# Fitting a helical minibinder to YbeY

A phenylalanine in a loop of the target, endoribonuclease YbeY from Desulfosarcina, lay among aromatic and aliphatic side chains of a 66-residue minibinder. Every structure and binding outcome described here was computed, not measured.

Target sequence: MNILIENQQTRHTLSESMIWETAGCILRALDLPDAQLSILIVDDDRIAELNETYLNHQGPTNVISFPMREGLFADITPELLGDVVISADTAFSEARDAEMAFITRFNELLVHGILHLVGYDHVHSEEEAKVMEEKAQWLMTLIEKADTHESGHRR

Starting binder: MSLPAELFFARFFLDLAKNQLDRLDKSGKNSGLAKGNRAHIKARIKYFSIKEAYYEKKVKELEAAQ

This is the structural model for those sequences.
């Protein structure tokens, strides 16, 4: 697997090595050992620009996924999943409003972003939406177990 | 979708592909990458090169139709 990370914001502290390990955990759990993806971490201004320009929506959003295994070019590079773009500003404000840790909310957005890249992007029924949510919850439990072992006993 | 809207999106995707290829060229030049990382960059170059060629042609066709 190969995961490219680009952090374009400085407002919120994030460990690129921890994001790399978390994304690796997600990909291994999905049985995608050869997968390739990029993760772009931005502020609200940058993600609003992408959201307005690419998706024709106004304002910032929490996560945008650009799947490369869909559409006209889907078969060119089958190992290349695509890109996940996360606003650290929106992740932080959502975590605060939900009274959860910033990194927990960031990891939830990363999980959802990757699940969209692998084909959970098309919800055709409540059953499919439930399957995606159950998968996301399962992945979050794996991430939390891995973080506990790596972080040791201190926080 | 209207012809002006089609031309806007075709130009947008063309510019996006060109920007991605420019970034990948600089990235590949500046790193002695592990084999796996080089394969990822090569896959991205292939993907965006094909996308660039497609939208370059589409923009020309749409401009001729104006």
């Amino acid at each position: 697997m190969n995961i490219l990370i680009e952090n374009q914001q400085t407002r919120h502290t994030l460990s690129e090595s921890m994001i790399w390990e978390t994304a690796g955990c997600i990909l291994r759990a999905l049985d995608l050992p050869d997968a390739q993806l990029s993760i772009l971490i931005v502020d609200d201004d940058r993600i609003a620009e992408l959201n307005e320009t690419y998706l024709n929506h106004q304002g910032p959003t929490n996560v945008i996924s650009f799947p490369m295994r869909e559409g006209l070019f889907a078969d060119i590079t089958p190992e290349l999943l695509g890109d996940v773009v996360i606003s650290a500003d929106t992740a932080f404000s959502e975590a605060r409003d939900a009274e959860m840790a910033f990194i927990t909310r960031f990891n939830e957005l990363l999980v959802h972003g990757i699940l969209h890249l692998v084909g959970y992007d098309h919800v055709h029924s409540e059953e499919e939406a439930k399957v995606m949510e159950e998968k996301a919850q399962w992945l979050m439990t794996l991430i939390e177990k891995a973080d506990t072992h790596e972080s040791g006993h201190r926080r | 979708m209207s012809l002006p809207a089609e031309l806007f999106f075709a130009r947008f995707f063309l510019d996006l592909a060109k920007n991605q290829l420019d970034r990948l060229d600089k990235s590949g030049k500046n790193s002695g990458l592990a084999k796996g990382n080089r394969a990822h960059i090569k896959a991205r170059i292939k993907y965006f090169s094909i996308k660039e060629a497609y939208y370059e042609k589409k923009v020309k066709e749409l401009e001729a139709a104006q």

Binder helix 2 ran from the target's strands, around Asn2 and Asp83, to the loop bearing that phenylalanine, Phe73. Helix 1 reached target Glu6, Thr53 and Tyr54. Each mutant carried substitutions in the binder and was compared with its parent, the best design up to that point.

## The aromatic contacts

F12L+F13D+Y47K+K51Y was predicted to impair binding, and the mutant could not be placed reliably. In the parent, Phe12 and Phe13 lay against target Tyr54, while Tyr47 and Lys51 met target Phe73. Putting charges where rings had packed was a plausible cause.

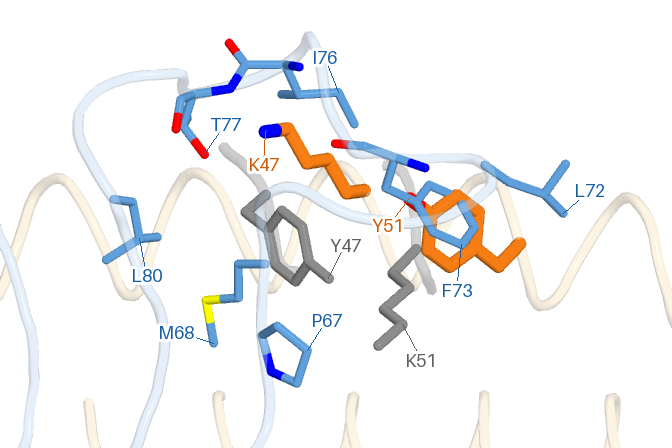
Y47K and K51Y overlaid on the parent's pose near target Met68, Phe73 and Leu80, with old side chains gray, new ones orange and target residues blue. The close-ups each come from a single predicted structure, whose polar contacts are dashed; the text counts only contacts that most of the models share.

Predicted affinity also decreased with F12L+N37Q+Y47M+F48Y, which had no dependable binding geometry. It removed two packing rings, lengthened the amide that had hydrogen-bonded to target Asn2, and added a hydroxyl beside target Met68. These effects could not be separated.

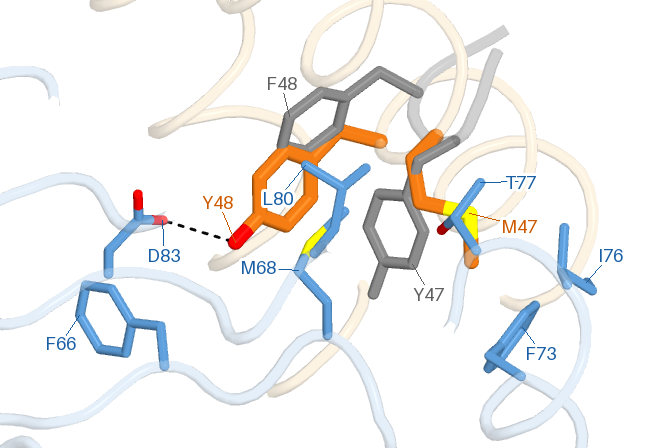
Y47M and F48Y near target Met68, Phe73 and Leu80.

## Helix 2 along the strands and loops

A39Q+H40S+R44W+K51V was expected to reduce affinity. Binder Ala39 had only grazed the target and Lys51 lay on its Phe73, but His40 had hydrogen-bonded to target Asn2 and Arg44 had formed a salt bridge with target Asp83. The new pose was uncertain, though short serine and uncharged tryptophan seemed unlikely to reproduce those bonds.

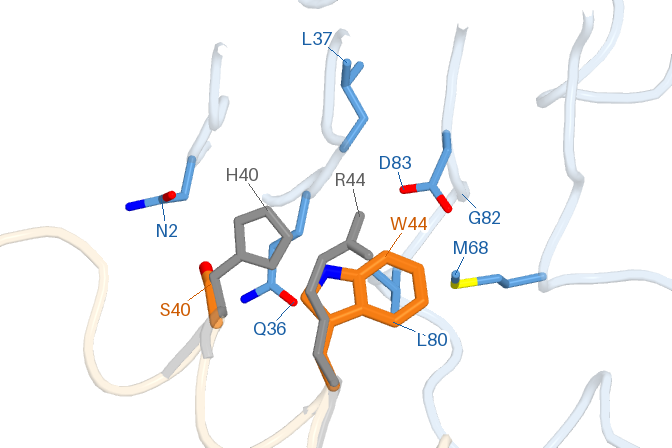
R44W and H40S superimposed on the parent's pose beside target Asn2, Leu80 and Asp83.

F12E+H40R+R44P+Y54F was computed to be unfavorable and left the complex unresolved. Besides replacing binder His40 and Arg44 again, it put a charge at a packing position and a proline within helix 2, where the missing backbone NH could have disturbed the fold.

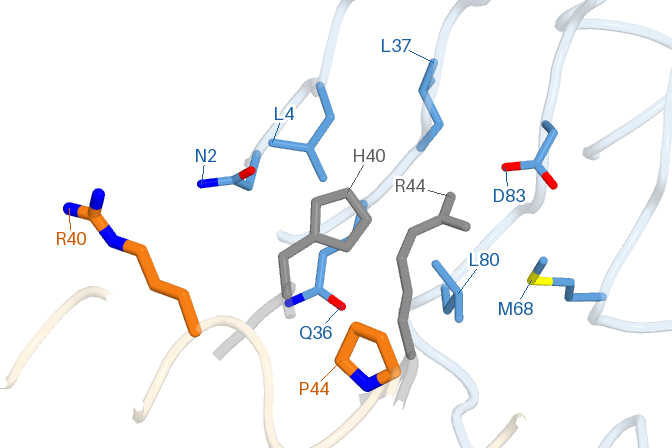
R44P and H40R overlaid on the parent's pose near target Asn2, Leu4 and Asp83.

With K46R+Y47R, predicted affinity decreased and no reliable arrangement emerged. Binder Lys46 had rested on target Ile76 and Thr77, and Tyr47 on target Met68, Phe73 and Leu80. This largely nonpolar patch probably suited a ring better than an added charge.

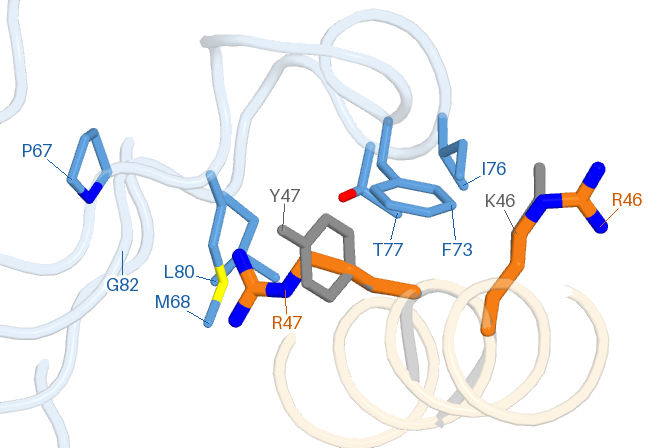
Y47R and K46R placed on the parent's pose near target Met68, Phe73 and Ile76.

K35Q+K42R was predicted to improve binding and became the parent. Neither helix 2 position touched the target consistently before or after, so direct contacts did not explain the gain.

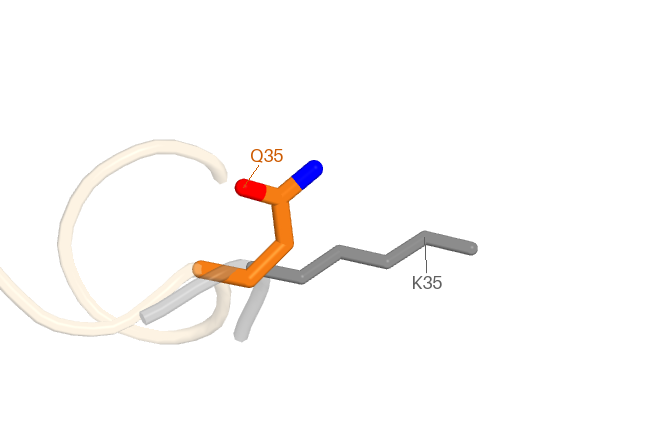
K35Q, with no target residue near enough to draw.

N37E+H40E was expected to reduce affinity greatly, and its pose was uncertain. Both original side chains had hydrogen-bonded to target Asn2. Neighboring carboxylates, unable to donate hydrogen bonds and costly to bury, may have fitted this strand poorly.

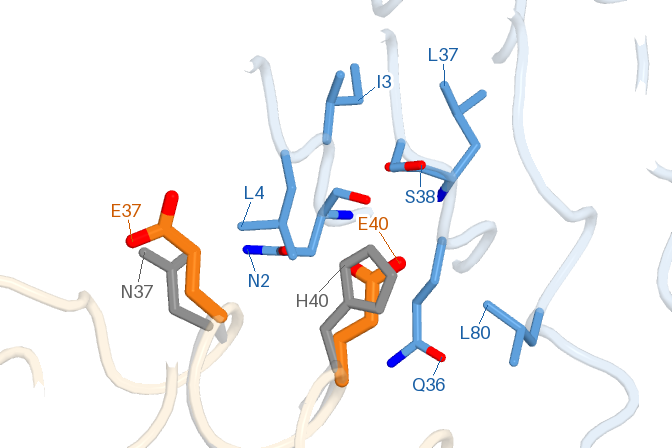
H40E and N37E overlaid on the parent's pose beside target Asn2, Leu4 and Gln36.

Predicted affinity increased greatly with G36Y+R44L, which was carried forward. Tyr36, like the glycine, only brushed target Asn2. Leu44 gave up arginine's bonds to target Ser38, Gly82 and Asp83, but kept Leu80 and gained Met68. Elsewhere, binder Met1 reached target Tyr54 as Leu16 left it, and binder Phe8 settled on target Leu50 and Thr53. Broader nonpolar packing may have helped, although neither substitution was tested alone.

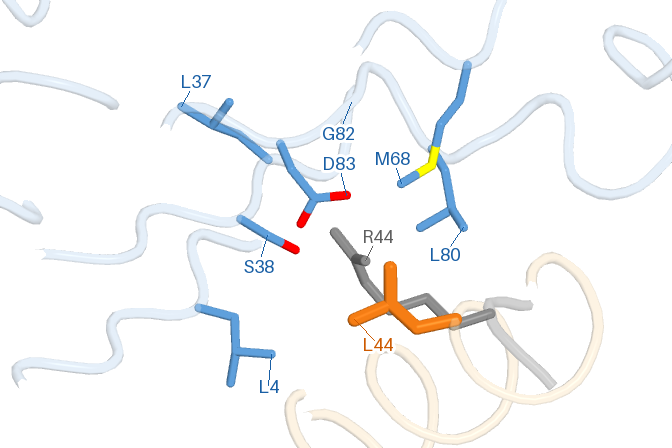
R44L among target Ser38, Met68, Leu80 and Asp83.

## The Phe73 loop and its neighbors

Q20V+Y47V was computed to be strongly unfavorable. Val20 still touched target Glu6 but lost glutamine's hydrogen bond. Val47 met target Met68 and Ile76 but no longer reached Phe73. Either loss, or valine's low helix propensity, could have contributed.

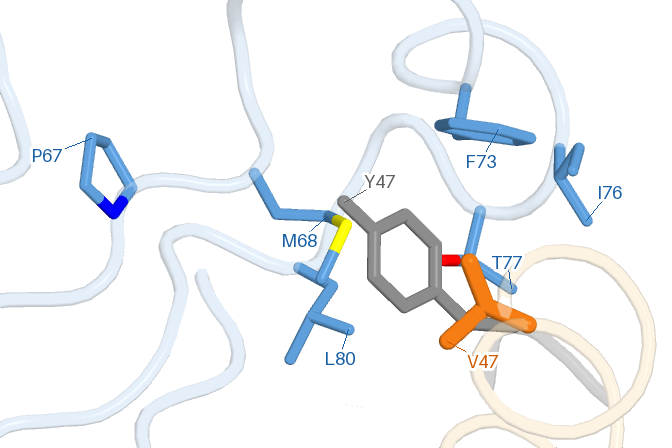
Y47V beside target Met68, Phe73 and Ile76.

F48N+Y54G left predicted affinity essentially unchanged, and the parent was retained. Packing of binder residue 48 on target Met68, and of residue 54 on target Leu72 and Phe73, largely disappeared. These two rings therefore seemed dispensable in this background.

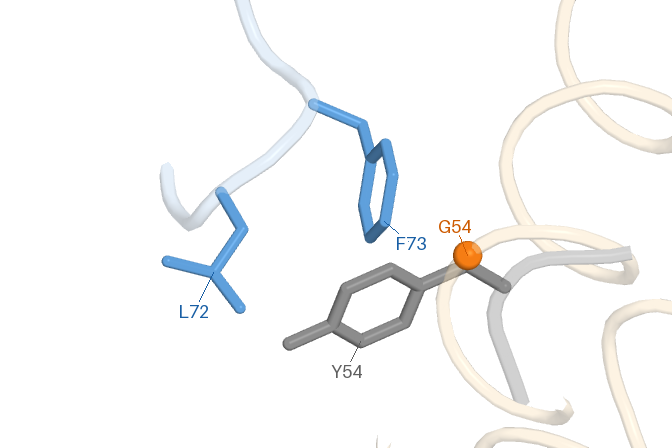
Y54G beside target Leu72 and Phe73.

Y36L+K46M was predicted to impair binding severely, with no trustworthy pose. Binder Tyr36 had scarcely met target Asn2, and Lys46 had lain against target Ile76, which methionine might also have done. The old contacts did not account for so large an effect.

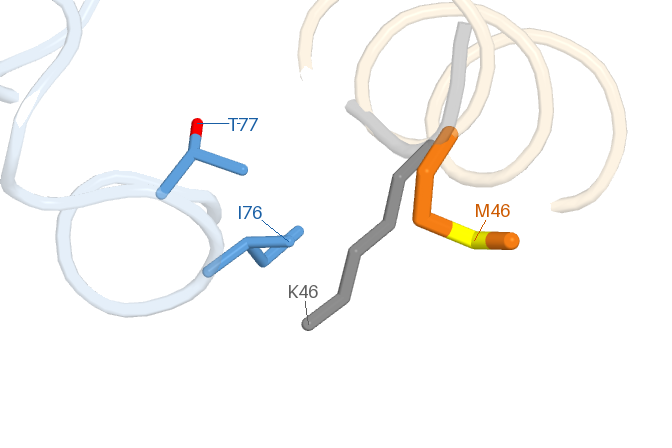
K46M superimposed on the parent's pose near target Ile76 and Thr77.

## Contacts across both helices

Predicted affinity decreased sharply with F8Y+K51Y, whose placement was uncertain. Binder Phe8 had packed against target Leu50 and Thr53, and Lys51 against target Phe73. A buried hydroxyl at the first site or a bulky ring at the second may have been poorly accommodated.

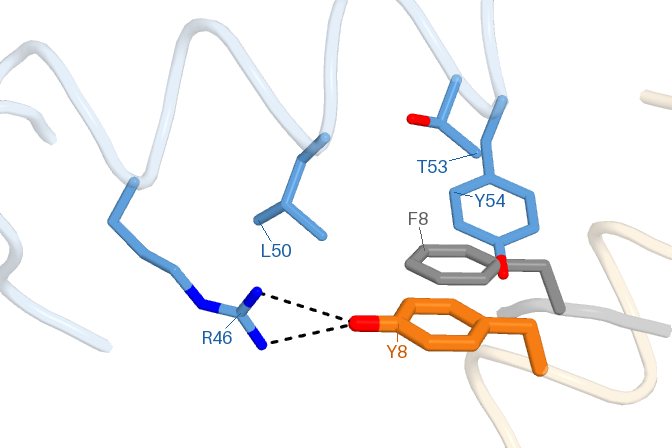
F8Y near target Leu50, Thr53 and Tyr54.

F13Q+Y55E was expected to reduce affinity markedly. In this parent, Phe13 covered target Phe66, Asp83 and Val85; Gln13 instead hydrogen-bonded to Asp83. Glu55 lost most of tyrosine's contact with target Phe73, and binder Met1, Phe8 and Gln20 also lost interactions. The new polar bond apparently could not compensate.

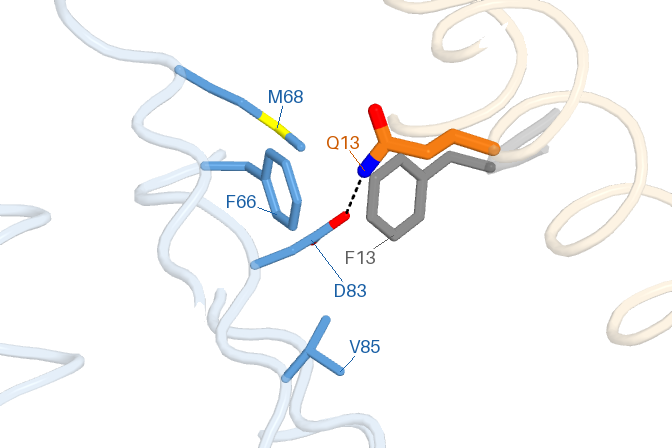
F13Q among target Phe66, Asp83 and Val85.

L16N+I50V was computed to be unfavorable. Asn16 exchanged leucine's packing on target Glu6 and Leu40 for hydrogen bonds to Glu6 and Gln8, while the smaller Val50 still met target Phe73 and Ile76. Again, hydrogen bonds seemed a poor trade for nonpolar surface.

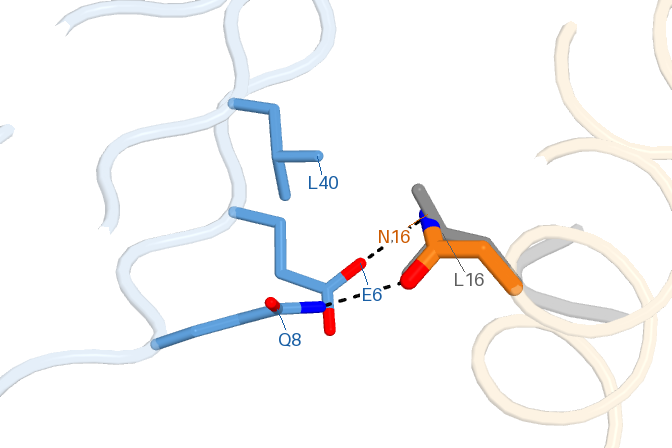
L16N beside target Glu6, Gln8 and Leu40.

L3Y+Y36G+I41L+L44R was expected to enhance affinity and became the parent. Arg44 regained the salt bridge to target Asp83 while staying on Leu80, and Leu41 kept isoleucine's contact with target Leu4. Positions 3 and 36 made little or no contact. Binder His40 added packing on target Asn2 and Leu80, and Tyr47 on target Ile76. Because this mutant reversed G36Y+R44L, the value of that pair probably depended on its surroundings.

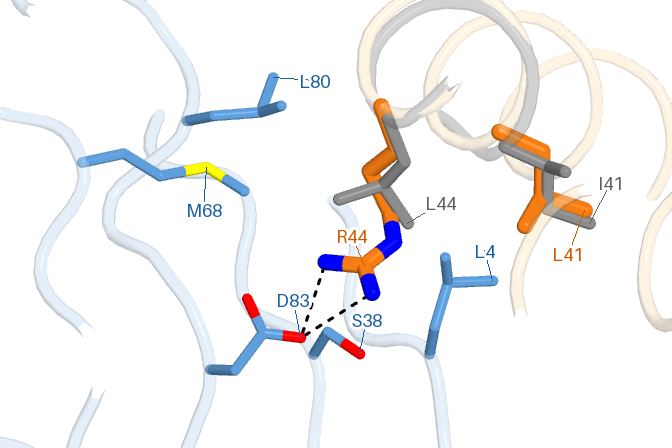
L44R and I41L near target Leu4, Leu80 and Asp83.

F8V+F12D was predicted to impair binding. Val8 fell short of target Leu50 and only skimmed Thr53. Asp12 hydrogen-bonded to target Tyr54 but surrendered the ring's packing on target Leu40, Arg46 and Leu50. Binder Phe9 and Phe13 also lost contacts, suggesting that these rings worked as a cluster.

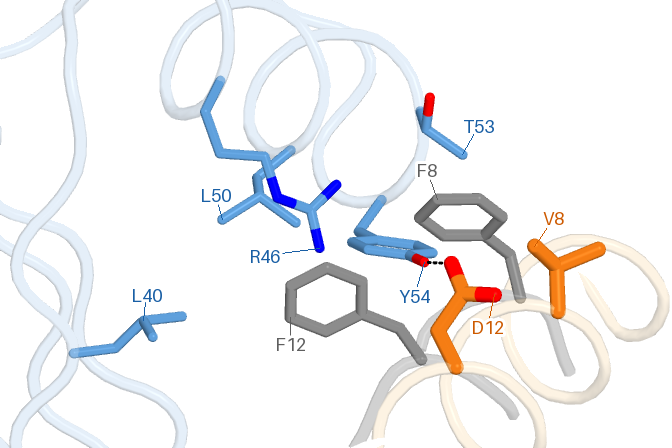
F12D and F8V near target Leu40, Leu50 and Tyr54.

With N37E+H40E+A43T+R44K, predicted affinity decreased greatly and the binding mode was undefined. Binder Ala43 had fitted against target Leu80, and Arg44 had paired with target Asp83. Their replacements may have mattered, but the glutamates, replacing the partners of target Asn2, had already been strongly unfavorable in an earlier prediction.

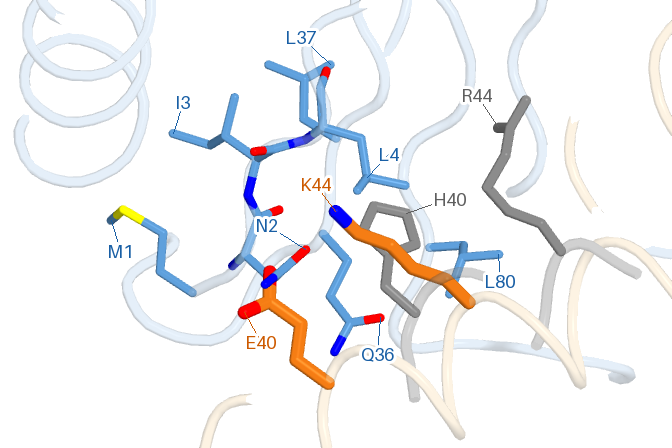
H40E and R44K overlaid on the parent's pose near target Asn2, Leu4 and Leu80.

## The whole interface

The best design carried L3Y+K35Q+I41L+K42R relative to the start, and its predicted affinity was far higher. Its interface was modelled with confidence, although among the substituted residues only Leu41 steadily touched the target.

Final binder: MSYPAELFFARFFLDLAKNQLDRLDKSGKNSGLAQGNRAHLRARIKYFSIKEAYYEKKVKELEAAQ

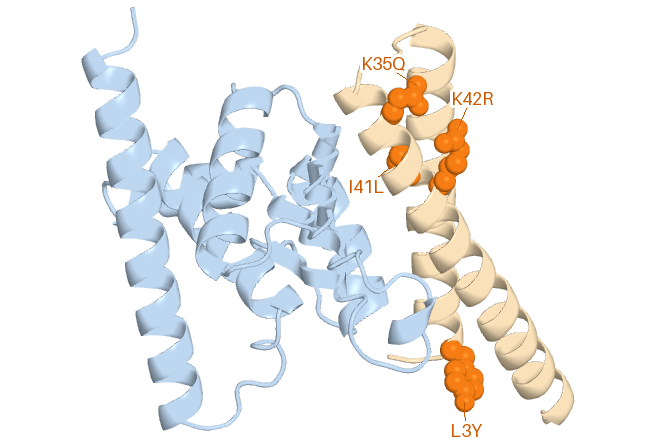
The final complex, with the target pale blue, the binder pale orange and side chains that differ from the start as orange spheres.

On binder helix 1, the predictions favored phenylalanines at 8, 12 and 13, alongside Phe9 and Leu16, to cover target Leu40, Leu50, Phe66 and Val85. Binder Gln20 and Arg23 supplied polar partners for target Glu6. On helix 2, they favored Asn37 and His40 against target Asn2, and Tyr47 reaching target Met68 and Phe73. Position 44 accommodated arginine or leucine, both touching target Leu80, while the binder's rings at 48 and 54 appeared optional.

The predictions disfavored paired acids at 37 and 40, smaller or charged replacements for Tyr47, and hydrogen bonds gained at the expense of helix 1 packing. Since every mutant combined substitutions, these preferences remained inferences about each position.